How can a small helical protein grip a surface where acidic side chains, aromatic rings, greasy patches and exposed backbone lie side by side? That is the problem posed by this site on a SnoaL-like domain-containing protein from Persephonella. All structures and binding outcomes here are computed estimates, and none has been measured.

Target sequence: MEDYYSFVKEWIISWNTREIEKIISHYSDEVEISSPMIKKVGFSENGLLKGKENVKNYWKSALKRFPDLYFELIDYTVGENCVTVFYISVADLLAMETLWFDSEGKIKKVNVCYRPI

Starting binder, a 93-residue minibinder: DDDDDDDEETFREVYKFLIRLYRSSGLPPDSFGGDDLEAVLSGEAANDYDLIRKFAKWLLRYYEATNDDDDEEFRELREARRIVIRLYRKRQQ

The two are predicted to dock like this:
């Protein structure tokens, strides 16, 4: 990935326009995500979801739960084949979300950390 | 120190800023909610931290769609929203 800024901006926009097909298009079929929110809302007992279809169902539910969802981008940082996005998420939470990329530039793994802003 | 009087003054200044920004924006009033917008503009919402938090978010969504990240008012609006969020959360504790 050579243009993390453009990727992060487009990723944020896909969420803010609530376009589920655009959101999920960033992700690999084998994506795995870890988030305390997944556990809190009852989609898994350990906060893990695997596979693009399970992840898509979780995000459809999130969009219904938060009809006025708006992610405010704060900044991002770059690691080895990954980016960590800092944004104000649902419920006024600061989110620090790390996206790891596969060789095709799709997100293969995610970890999300939250605190109050 | 978090003094309640200081917080009220800070909220009032942010409230004034948000109103000024709305009036200069050209935004149509119906996308926020007519009764809520009237409460904001009339001053009835002067102590309604939750409503002003929602108003700041609504303004910010508009500014993101129409302004560059480098725009000074856009930067100030982002800061104003964070201030309102913190004040709102503090009141709930």
């Amino acid at each position: 990935m050579e243009d993390y800024y453009s990727f992060v901006k487009e990723w944020i926009i896909s969420w803010n326009t609530r376009e589920i097909e655009k959101i999920i298009s960033h992700y690999s079929d084998e994506v795995e995500i870890s988030s305390p929110m997944i556990k809190k809302v009852g989609f898994s007992e350990n906060g893990l979801l695997k596979g693009k279809e399970n992840v898509k169902n979780y995000w459809k539910s999130a969009l219904k739960r938060f009809p006025d969802l708006y992610f405010e981008l704060i900044d991002y940082t770059v690691g080895e084949n990954c980016v960590t996005v800092f944004y104000i998420s649902v419920a006024d939470l600061l989110a620090m979300e790390t996206l790891w990329f596969d060789s095709e530039g799709k997100i293969k793994k995610v970890n999300v950390c939250y605190r109050p802003i | 120190d978090d003094d309640d009087d200081d917080d009220e003054e800070t909220f009032r200044e942010v409230y004034k800023f948000l109103i000024r920004l709305y009036r200069s924006s050209g935004l149509p009033p119906d996308s926020f909610g007519g009764d809520d917008l009237e409460a904001v503009l009339s001053g009835e919402a002067a102590n309604d931290y939750d409503l002003i938090r929602k108003f700041a978010k609504w303004l910010l969504r508009y500014y993101e769609a129409t302004n560059d990240d480098d725009d000074e008012e856009f930067r100030e609006l982002r800061e104003a929203r964070r201030i309102v969020i913190r004040l709102y959360r503090k009141r709930q504790q």

At the start, binder helix 3 lies over the target loop around Tyr70, helix 4 runs from target Glu72 to target Ile117, and a binder loop reaches target Tyr5 and Lys9. Each step swaps binder residues in the parent, the best design so far. Target residues are labelled as such; all others are the binder's.

## Step 1

Q: Does Arg89Leu confer improved recognition of the target?

A: No, predicted recognition worsens sharply, and the variant cannot be placed reliably. Arg89, on helix 4, rests against target Pro116 and Ile117 and hydrogen-bonds to the latter's backbone. Leucine's side chain cannot hydrogen-bond, which may explain the loss. The parent stays.

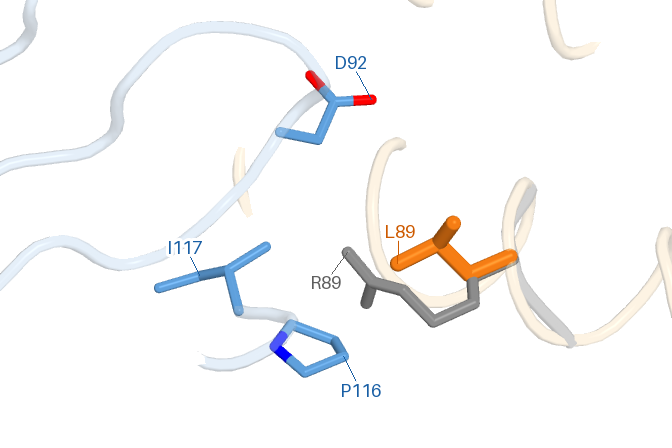
Arg89Leu is overlaid on the parent's pose near target Asp92, Pro116 and Ile117, with the old side chain gray, the new one orange and target residues blue. The close-ups each come from a single predicted structure, whose polar contacts are dashed; a bond that most other predictions lack is treated as absent in the text.

## Step 2

Q: How does Lys57Arg + Ile85Leu + Arg89Gly affect affinity for the target?

A: Predicted affinity falls steeply, with no dependable binding mode. In the parent, Lys57 on helix 3 pairs with target Asp68, while Ile85 on helix 4 nestles against target Ile88, Asp92 and Ile117. Glycine also removes the Arg89 side chain and tends to weaken helices, but no swap can be singled out.

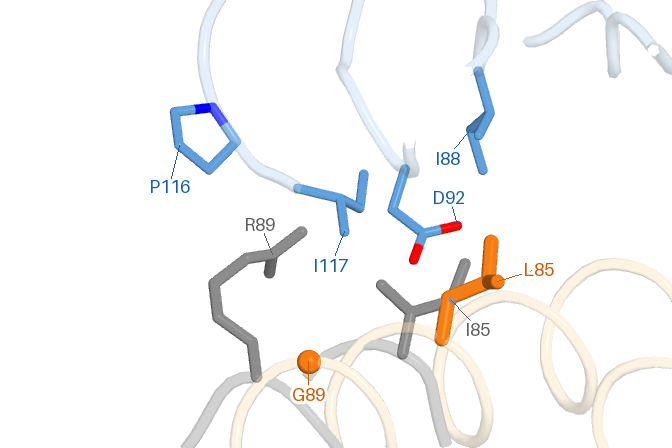
Ile85Leu and Arg89Gly appear with target Ile88, Asp92, Pro116 and Ile117.

## Step 3

Q: Would Arg61Thr + Asp69Tyr likely compromise the binder's hold?

A: Yes, severely in the model, which finds no convincing complex. Arg61, on helix 3, hydrogen-bonds to the backbone of target Asn16 and Leu69, probably beyond threonine's reach. Asp69, in the loop, hydrogen-bonds to target Tyr5 and pairs with target Lys9, using a charge that tyrosine lacks. Either loss could be responsible.

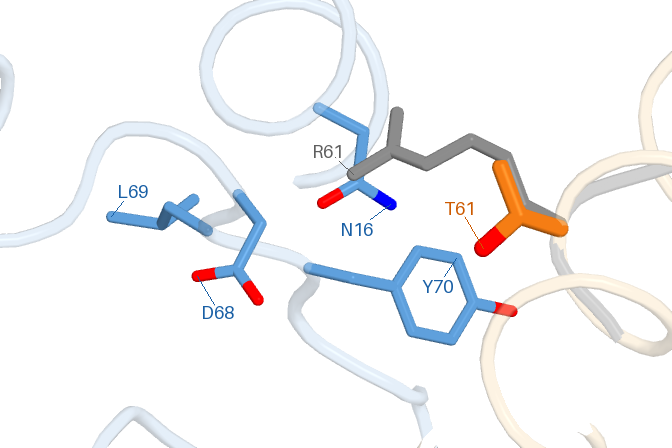
Arg61Thr is overlaid on the parent's pose beside target Asn16, Asp68, Leu69 and Tyr70.

## Step 4

Q: Does Arg81Met improve recognition?

A: No, computed recognition is far poorer, and the binder's placement becomes uncertain. Arg81, on helix 4, forms a salt bridge with target Glu72. Methionine is long and flexible too, but neutral, suggesting that the charge matters here.

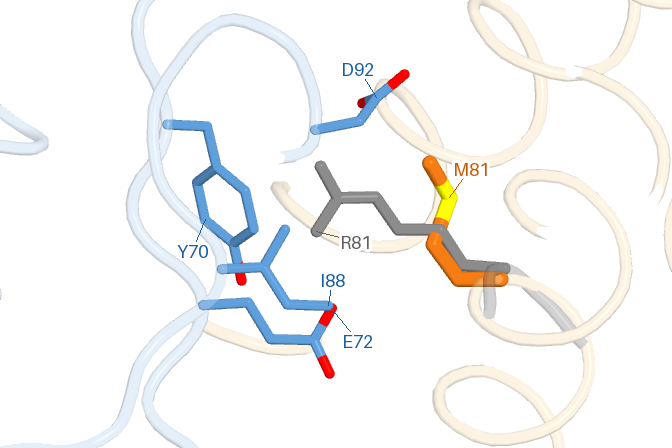
Arg81Met is overlaid on the parent's pose among target Tyr70, Glu72, Ile88 and Asp92.

## Step 5

Q: What does Glu64Arg + Arg78Trp do to affinity?

A: Expected affinity drops greatly, leaving no trustworthy arrangement. Glu64, on helix 3, touches and hydrogen-bonds to target Tyr70, and Arg78, on helix 4, leans on target Glu72. One swap reverses a charge and the other puts a bulky ring beside an acid; their effects cannot be separated.

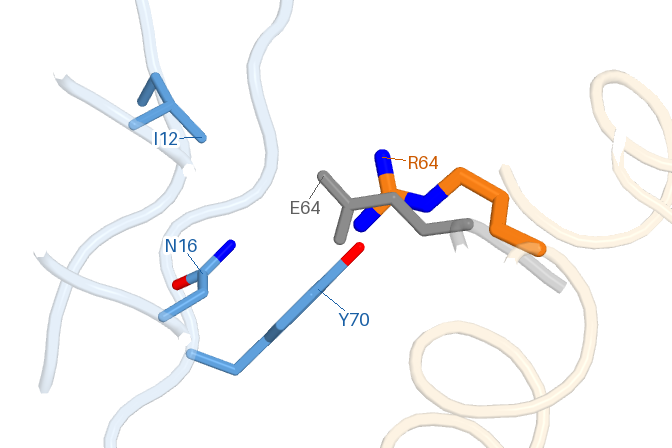
Glu64Arg is overlaid on the parent's pose near target Ile12, Asn16 and Tyr70.

## Step 6

Q: Would Glu64Asp likely loosen the hold?

A: Unlikely; the hold is predicted to tighten. Asp64 keeps both the contact and the hydrogen bond with target Tyr70, while Arg89 loses its bond to the target Ile117 backbone. The contacts do not explain the gain, though a shorter acid may pay less to stay in position. This variant becomes the parent.

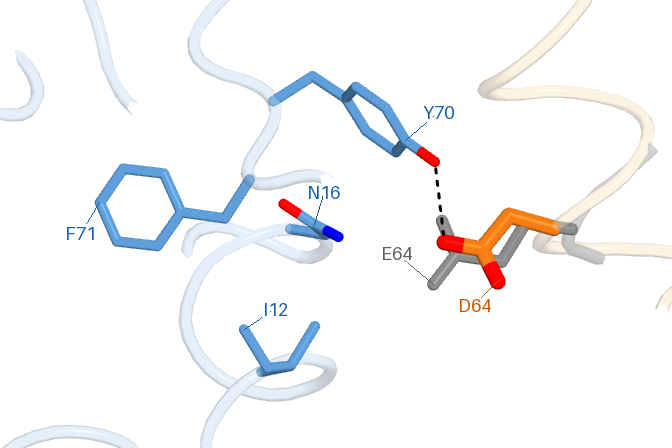
Glu64Asp appears with target Ile12, Asn16, Tyr70 and Phe71.

## Step 7

Q: Does Arg53Tyr + Arg61Lys give better recognition?

A: No, modelled recognition is much worse, without a credible docked structure. Tyrosine cannot replace the salt bridge from Arg53, on helix 3, to target Asp92. Arg61 now bonds to the backbone of target Asp68 and Leu69, and lysine, though positive, lacks its broad fork of donors. Both swaps are suspects.

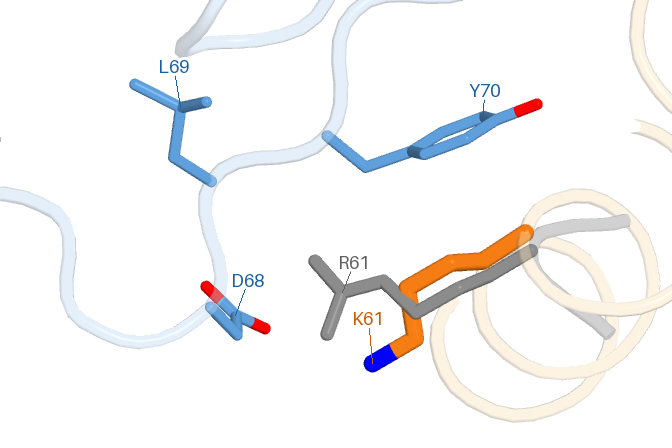
Arg61Lys is overlaid on the parent's pose beside target Asp68, Leu69 and Tyr70.

## Step 8

Q: What is the effect of Lys57Leu on affinity?

A: Predicted affinity decreases. Leu57 still lies against target Tyr70, but the salt bridge and backbone hydrogen bond to target Asp68 disappear. Covering the ring apparently does not make up for losing the charged tip, and Lys57 stays.

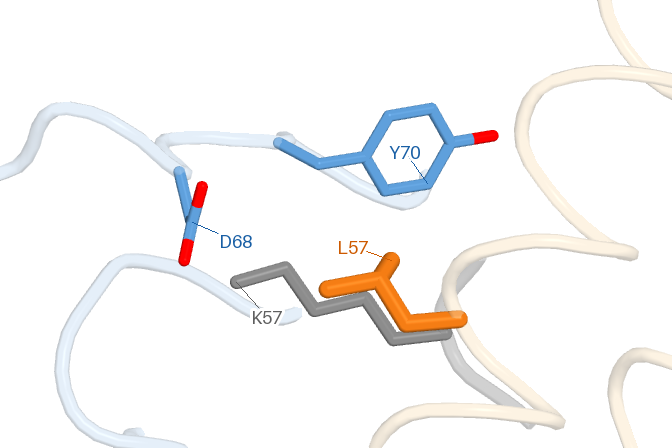
Lys57Leu appears with target Asp68 and Tyr70.

## Step 9

Q: Would Arg82Leu + Ile85Met likely weaken the hold?

A: Yes, a large weakening is predicted, and no clear binding position emerges. Arg82, on helix 4, pairs with target Glu72 and touches target Ile88, while Ile85 meets target Asp92 and Ile117. The lost charge, the unbranched methionine or both could be at fault.

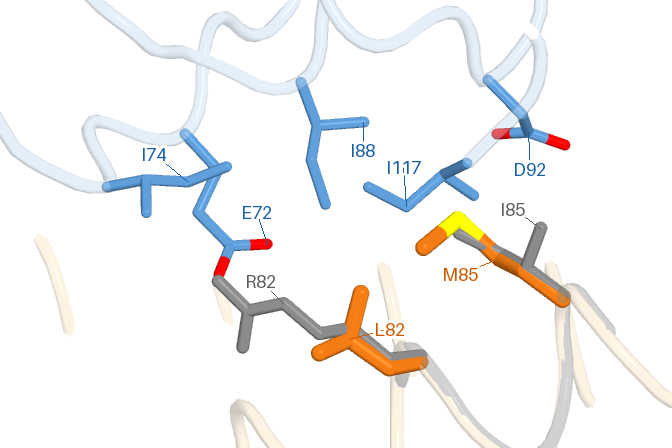
Arg82Leu and Ile85Met are overlaid on the parent's pose near target Glu72, Ile88, Asp92 and Ile117.

## Step 10

Q: Does Ile85Val improve recognition of the target?

A: No, predicted recognition deteriorates badly, and the complex becomes doubtful. Valine keeps isoleucine's branching but is one carbon shorter, so it may fall short of target Asp92 and Ile117. Together with the earlier leucine and methionine variants, which carry other swaps, this suggests a demanding fit.

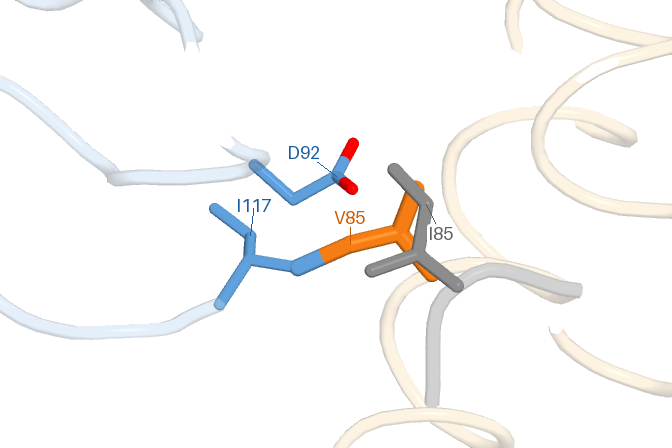
Ile85Val appears with target Asp92 and Ile117.

## Step 11

Q: How does affinity respond to Leu60Trp?

A: Computed affinity plunges, and the model cannot settle on a placement. Leu60, on helix 3, sits against target Tyr70 and Glu72. Tryptophan's large, rigid ring system probably crowds that space.

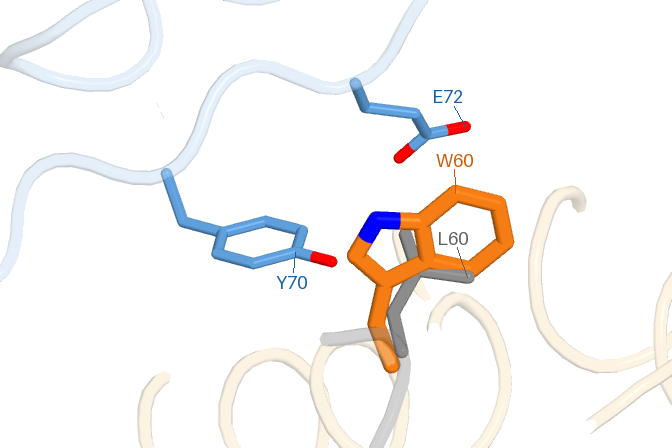
Leu60Trp appears with target Tyr70 and Glu72.

## Step 12

Q: Would Leu60Tyr + Arg61Lys + Arg81Ala likely compromise the hold?

A: Yes, heavily, by prediction, and no reliable complex forms. Another ring enters beside target Tyr70, the arginine that bonds to the target loop's backbone is replaced, and alanine cannot make Arg81's salt bridges, now to target Glu72 and Asp92. Each position has figured in an earlier setback, so blame cannot be assigned.

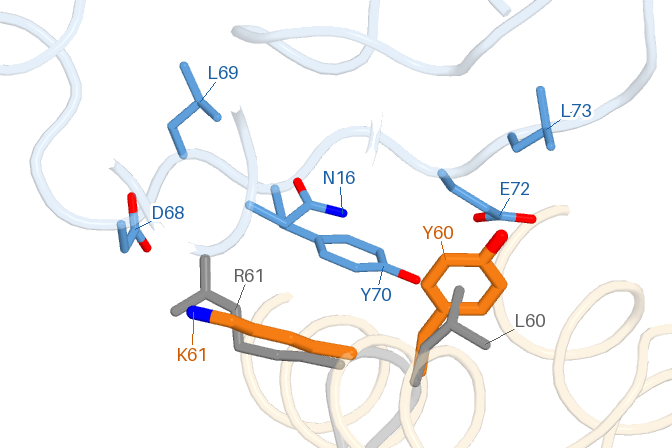
Leu60Tyr and Arg61Lys are overlaid on the parent's pose near target Asp68, Leu69, Tyr70 and Glu72.

## Step 13

Q: Does Arg89Asn confer improved recognition?

A: Yes, predicted recognition improves. In this parent, Arg89 touches target Pro116 and bonds to the target Asp92 backbone; Asn89 bonds to the target Ile117 backbone instead. Ile85 regains contact with target Ile88 as Arg82 loses it. Given leucine's earlier result, hydrogen bonding seems to matter more here than charge. The swap is carried forward.

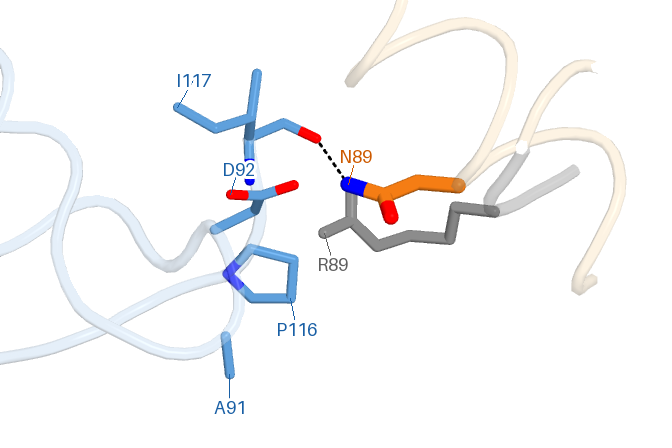
Arg89Asn appears with target Ala91, Asp92, Pro116 and Ile117.

## Step 14

Q: What effect does Leu60Ala + Glu79Arg have on affinity?

A: Modelled affinity increases. Ala60 still touches target Tyr70 but no longer target Glu72, and Arg81 gains contact with target Tyr70 and Ile88. A smaller residue may leave Arg81 more room, consistent with the poor showing of rings at position 60. Position 79, on helix 4, has no steady target contact before or after, yet its charge reversal could contribute. Both swaps are kept.

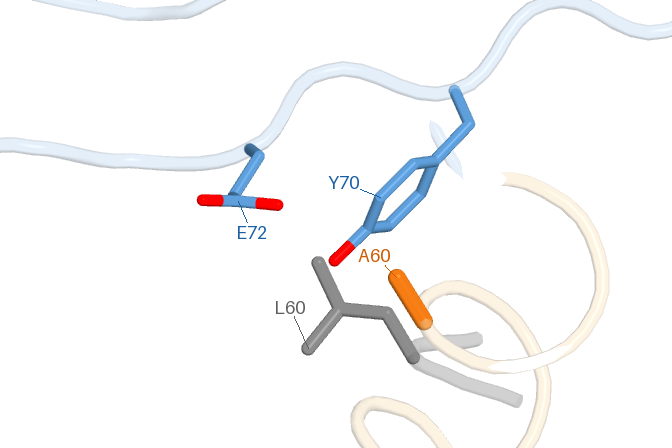
Leu60Ala appears with target Tyr70 and Glu72.

## Step 15

Q: Would Asn67His + Arg78Lys + Ile83Arg likely loosen the binder's grip?

A: Unlikely; the grip is expected to tighten. Lys78 keeps the contact with target Glu72 and adds a hydrogen bond to the target Leu73 backbone, while Asp64 gains a salt bridge to target Lys9. Neither position 67, in the loop, nor 83, on helix 4, steadily touches the target. Lys78 is a plausible contributor but is not tested alone. All three swaps enter the parent.

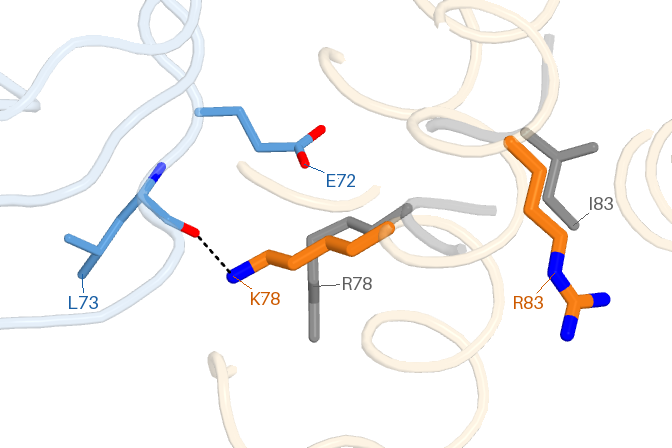
Arg78Lys and Ile83Arg appear with target Glu72 and Leu73.

## Step 16

Q: Does Arg53Gln + Asp69Tyr + Lys78Arg enhance recognition?

A: No, predicted recognition declines steeply. Gln53 only grazes target Asp92, losing the salt bridge. Tyr69 leaves target Tyr5 and Lys9 for the backbone of target Leu73 and Ile74. Arg78 lacks lysine's backbone bond, and Asp64 also parts from target Lys9. These combined losses apparently outweigh the new bonds, including a salt bridge from Arg82 to target Glu72.

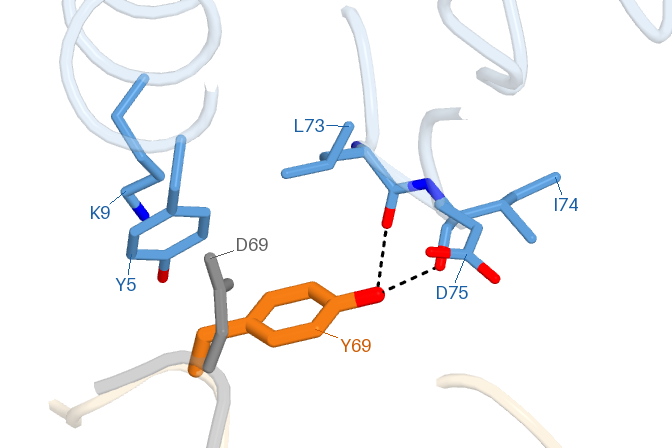
Asp69Tyr appears with target Tyr5, Lys9, Leu73 and Ile74.

## Step 17

Q: How does Phe11Asn + Ala60Leu + Lys78Arg alter affinity?

A: Computed affinity is far lower. Leu60 touches target Glu72 again but lacks Ala60's backbone hydrogen bond to target Tyr70, and Arg81 withdraws from target Tyr70 and Ile88. Arg78's bond to target Leu73 is again missing, as is the Asp64 bridge to target Lys9, although Arg82 pairs with target Glu72. The reversions may be responsible, but Phe11Asn, on helix 1 away from the interface, could also unsettle the fold.

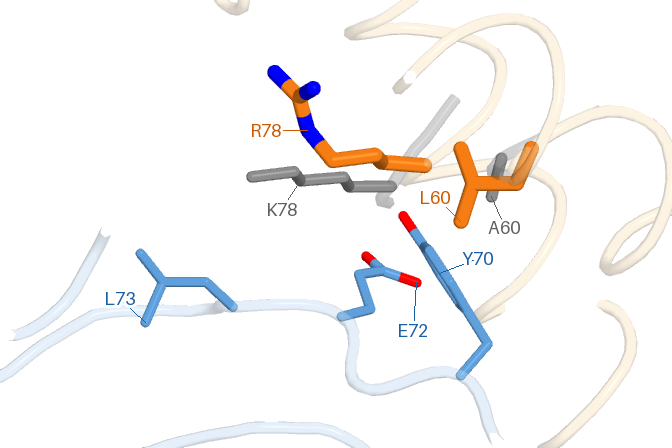
Ala60Leu and Lys78Arg appear with target Tyr70, Glu72 and Leu73.

## Step 18

Q: Would Asp6Glu + Tyr62His likely compromise the hold?

A: Unlikely; the predicted hold stays about the same. Neither position 6, on helix 1, nor 62, on helix 3, makes lasting contact with the target before or after, which may explain the tolerance. The parent is retained.

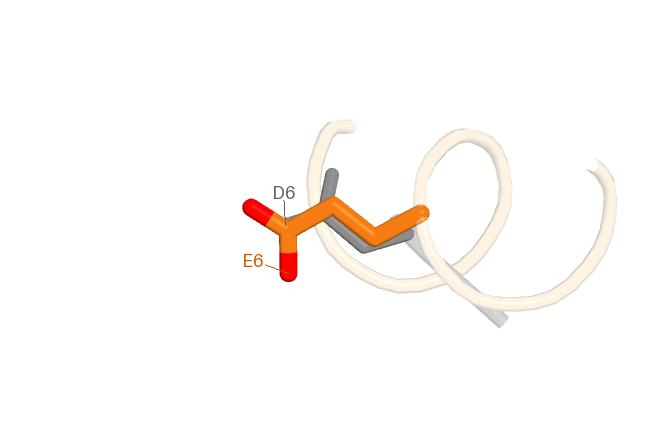
Asp6Glu is shown with no target residue close enough to draw.

## Step 19

Q: Does Arg86Lys improve recognition?

A: No; modelled recognition is essentially unaffected. Arg86, on helix 4, rests against target Ile117, which Lys86 only brushes, while Arg82 gains a salt bridge to target Glu72. These changes may be minor or may cancel. The swap is not kept.

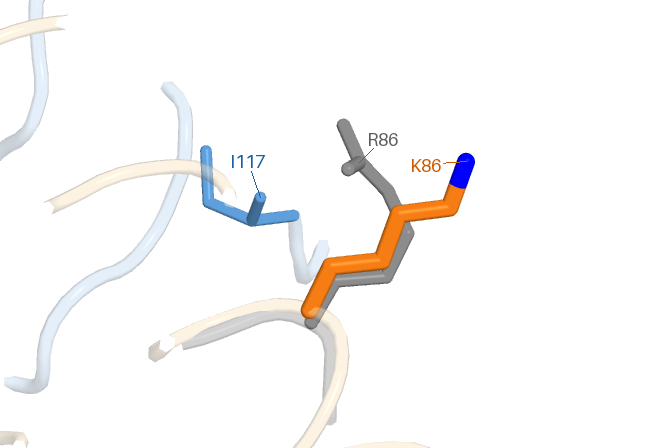
Arg86Lys appears with target Ile117.

## The resulting design

The best design comes from step 15 and carries Leu60Ala + Glu64Asp + Asn67His + Arg78Lys + Glu79Arg + Ile83Arg + Arg89Asn. It is predicted to bind far better than the start, with a confidently modelled interface.

Final binder: DDDDDDDEETFREVYKFLIRLYRSSGLPPDSFGGDDLEAVLSGEAANDYDLIRKFAKWLARYYDATHDDDDEEFRELKRARRRVIRLYNKRQQ

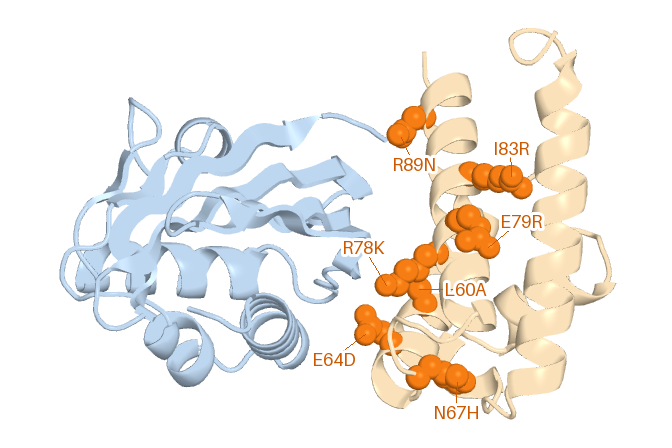
The whole final complex shows the target in pale blue, the binder in pale orange and side chains that differ from the start as orange spheres.

## What this target wants

The predictions favor positive side chains facing the target's acids: Lys57 at target Asp68, and Arg81 at target Glu72 and Asp92. Arg53 at target Asp92, Asp69 at target Tyr5 and Lys9, and Arg82 beside target Ile88 also look worth keeping, though they are only ever changed alongside other residues.

Around target Tyr70, the models prefer a short acid at 64 and, on evidence from combined swaps, a small residue at 60. The target's exposed backbone appears to suit hydrogen-bond donors: Asn89 at target Ile117 and, less certainly, Arg61 at target Asp68 and Leu69 and Lys78 at target Leu73. Position 85 favors isoleucine against target Ile88, Asp92 and Ile117.

The predictions argue against bulky rings at 60, shortening Ile85, and nonpolar replacements at 57, 81 or 89. The swaps tried at 6, 62 and 86 make little computed difference.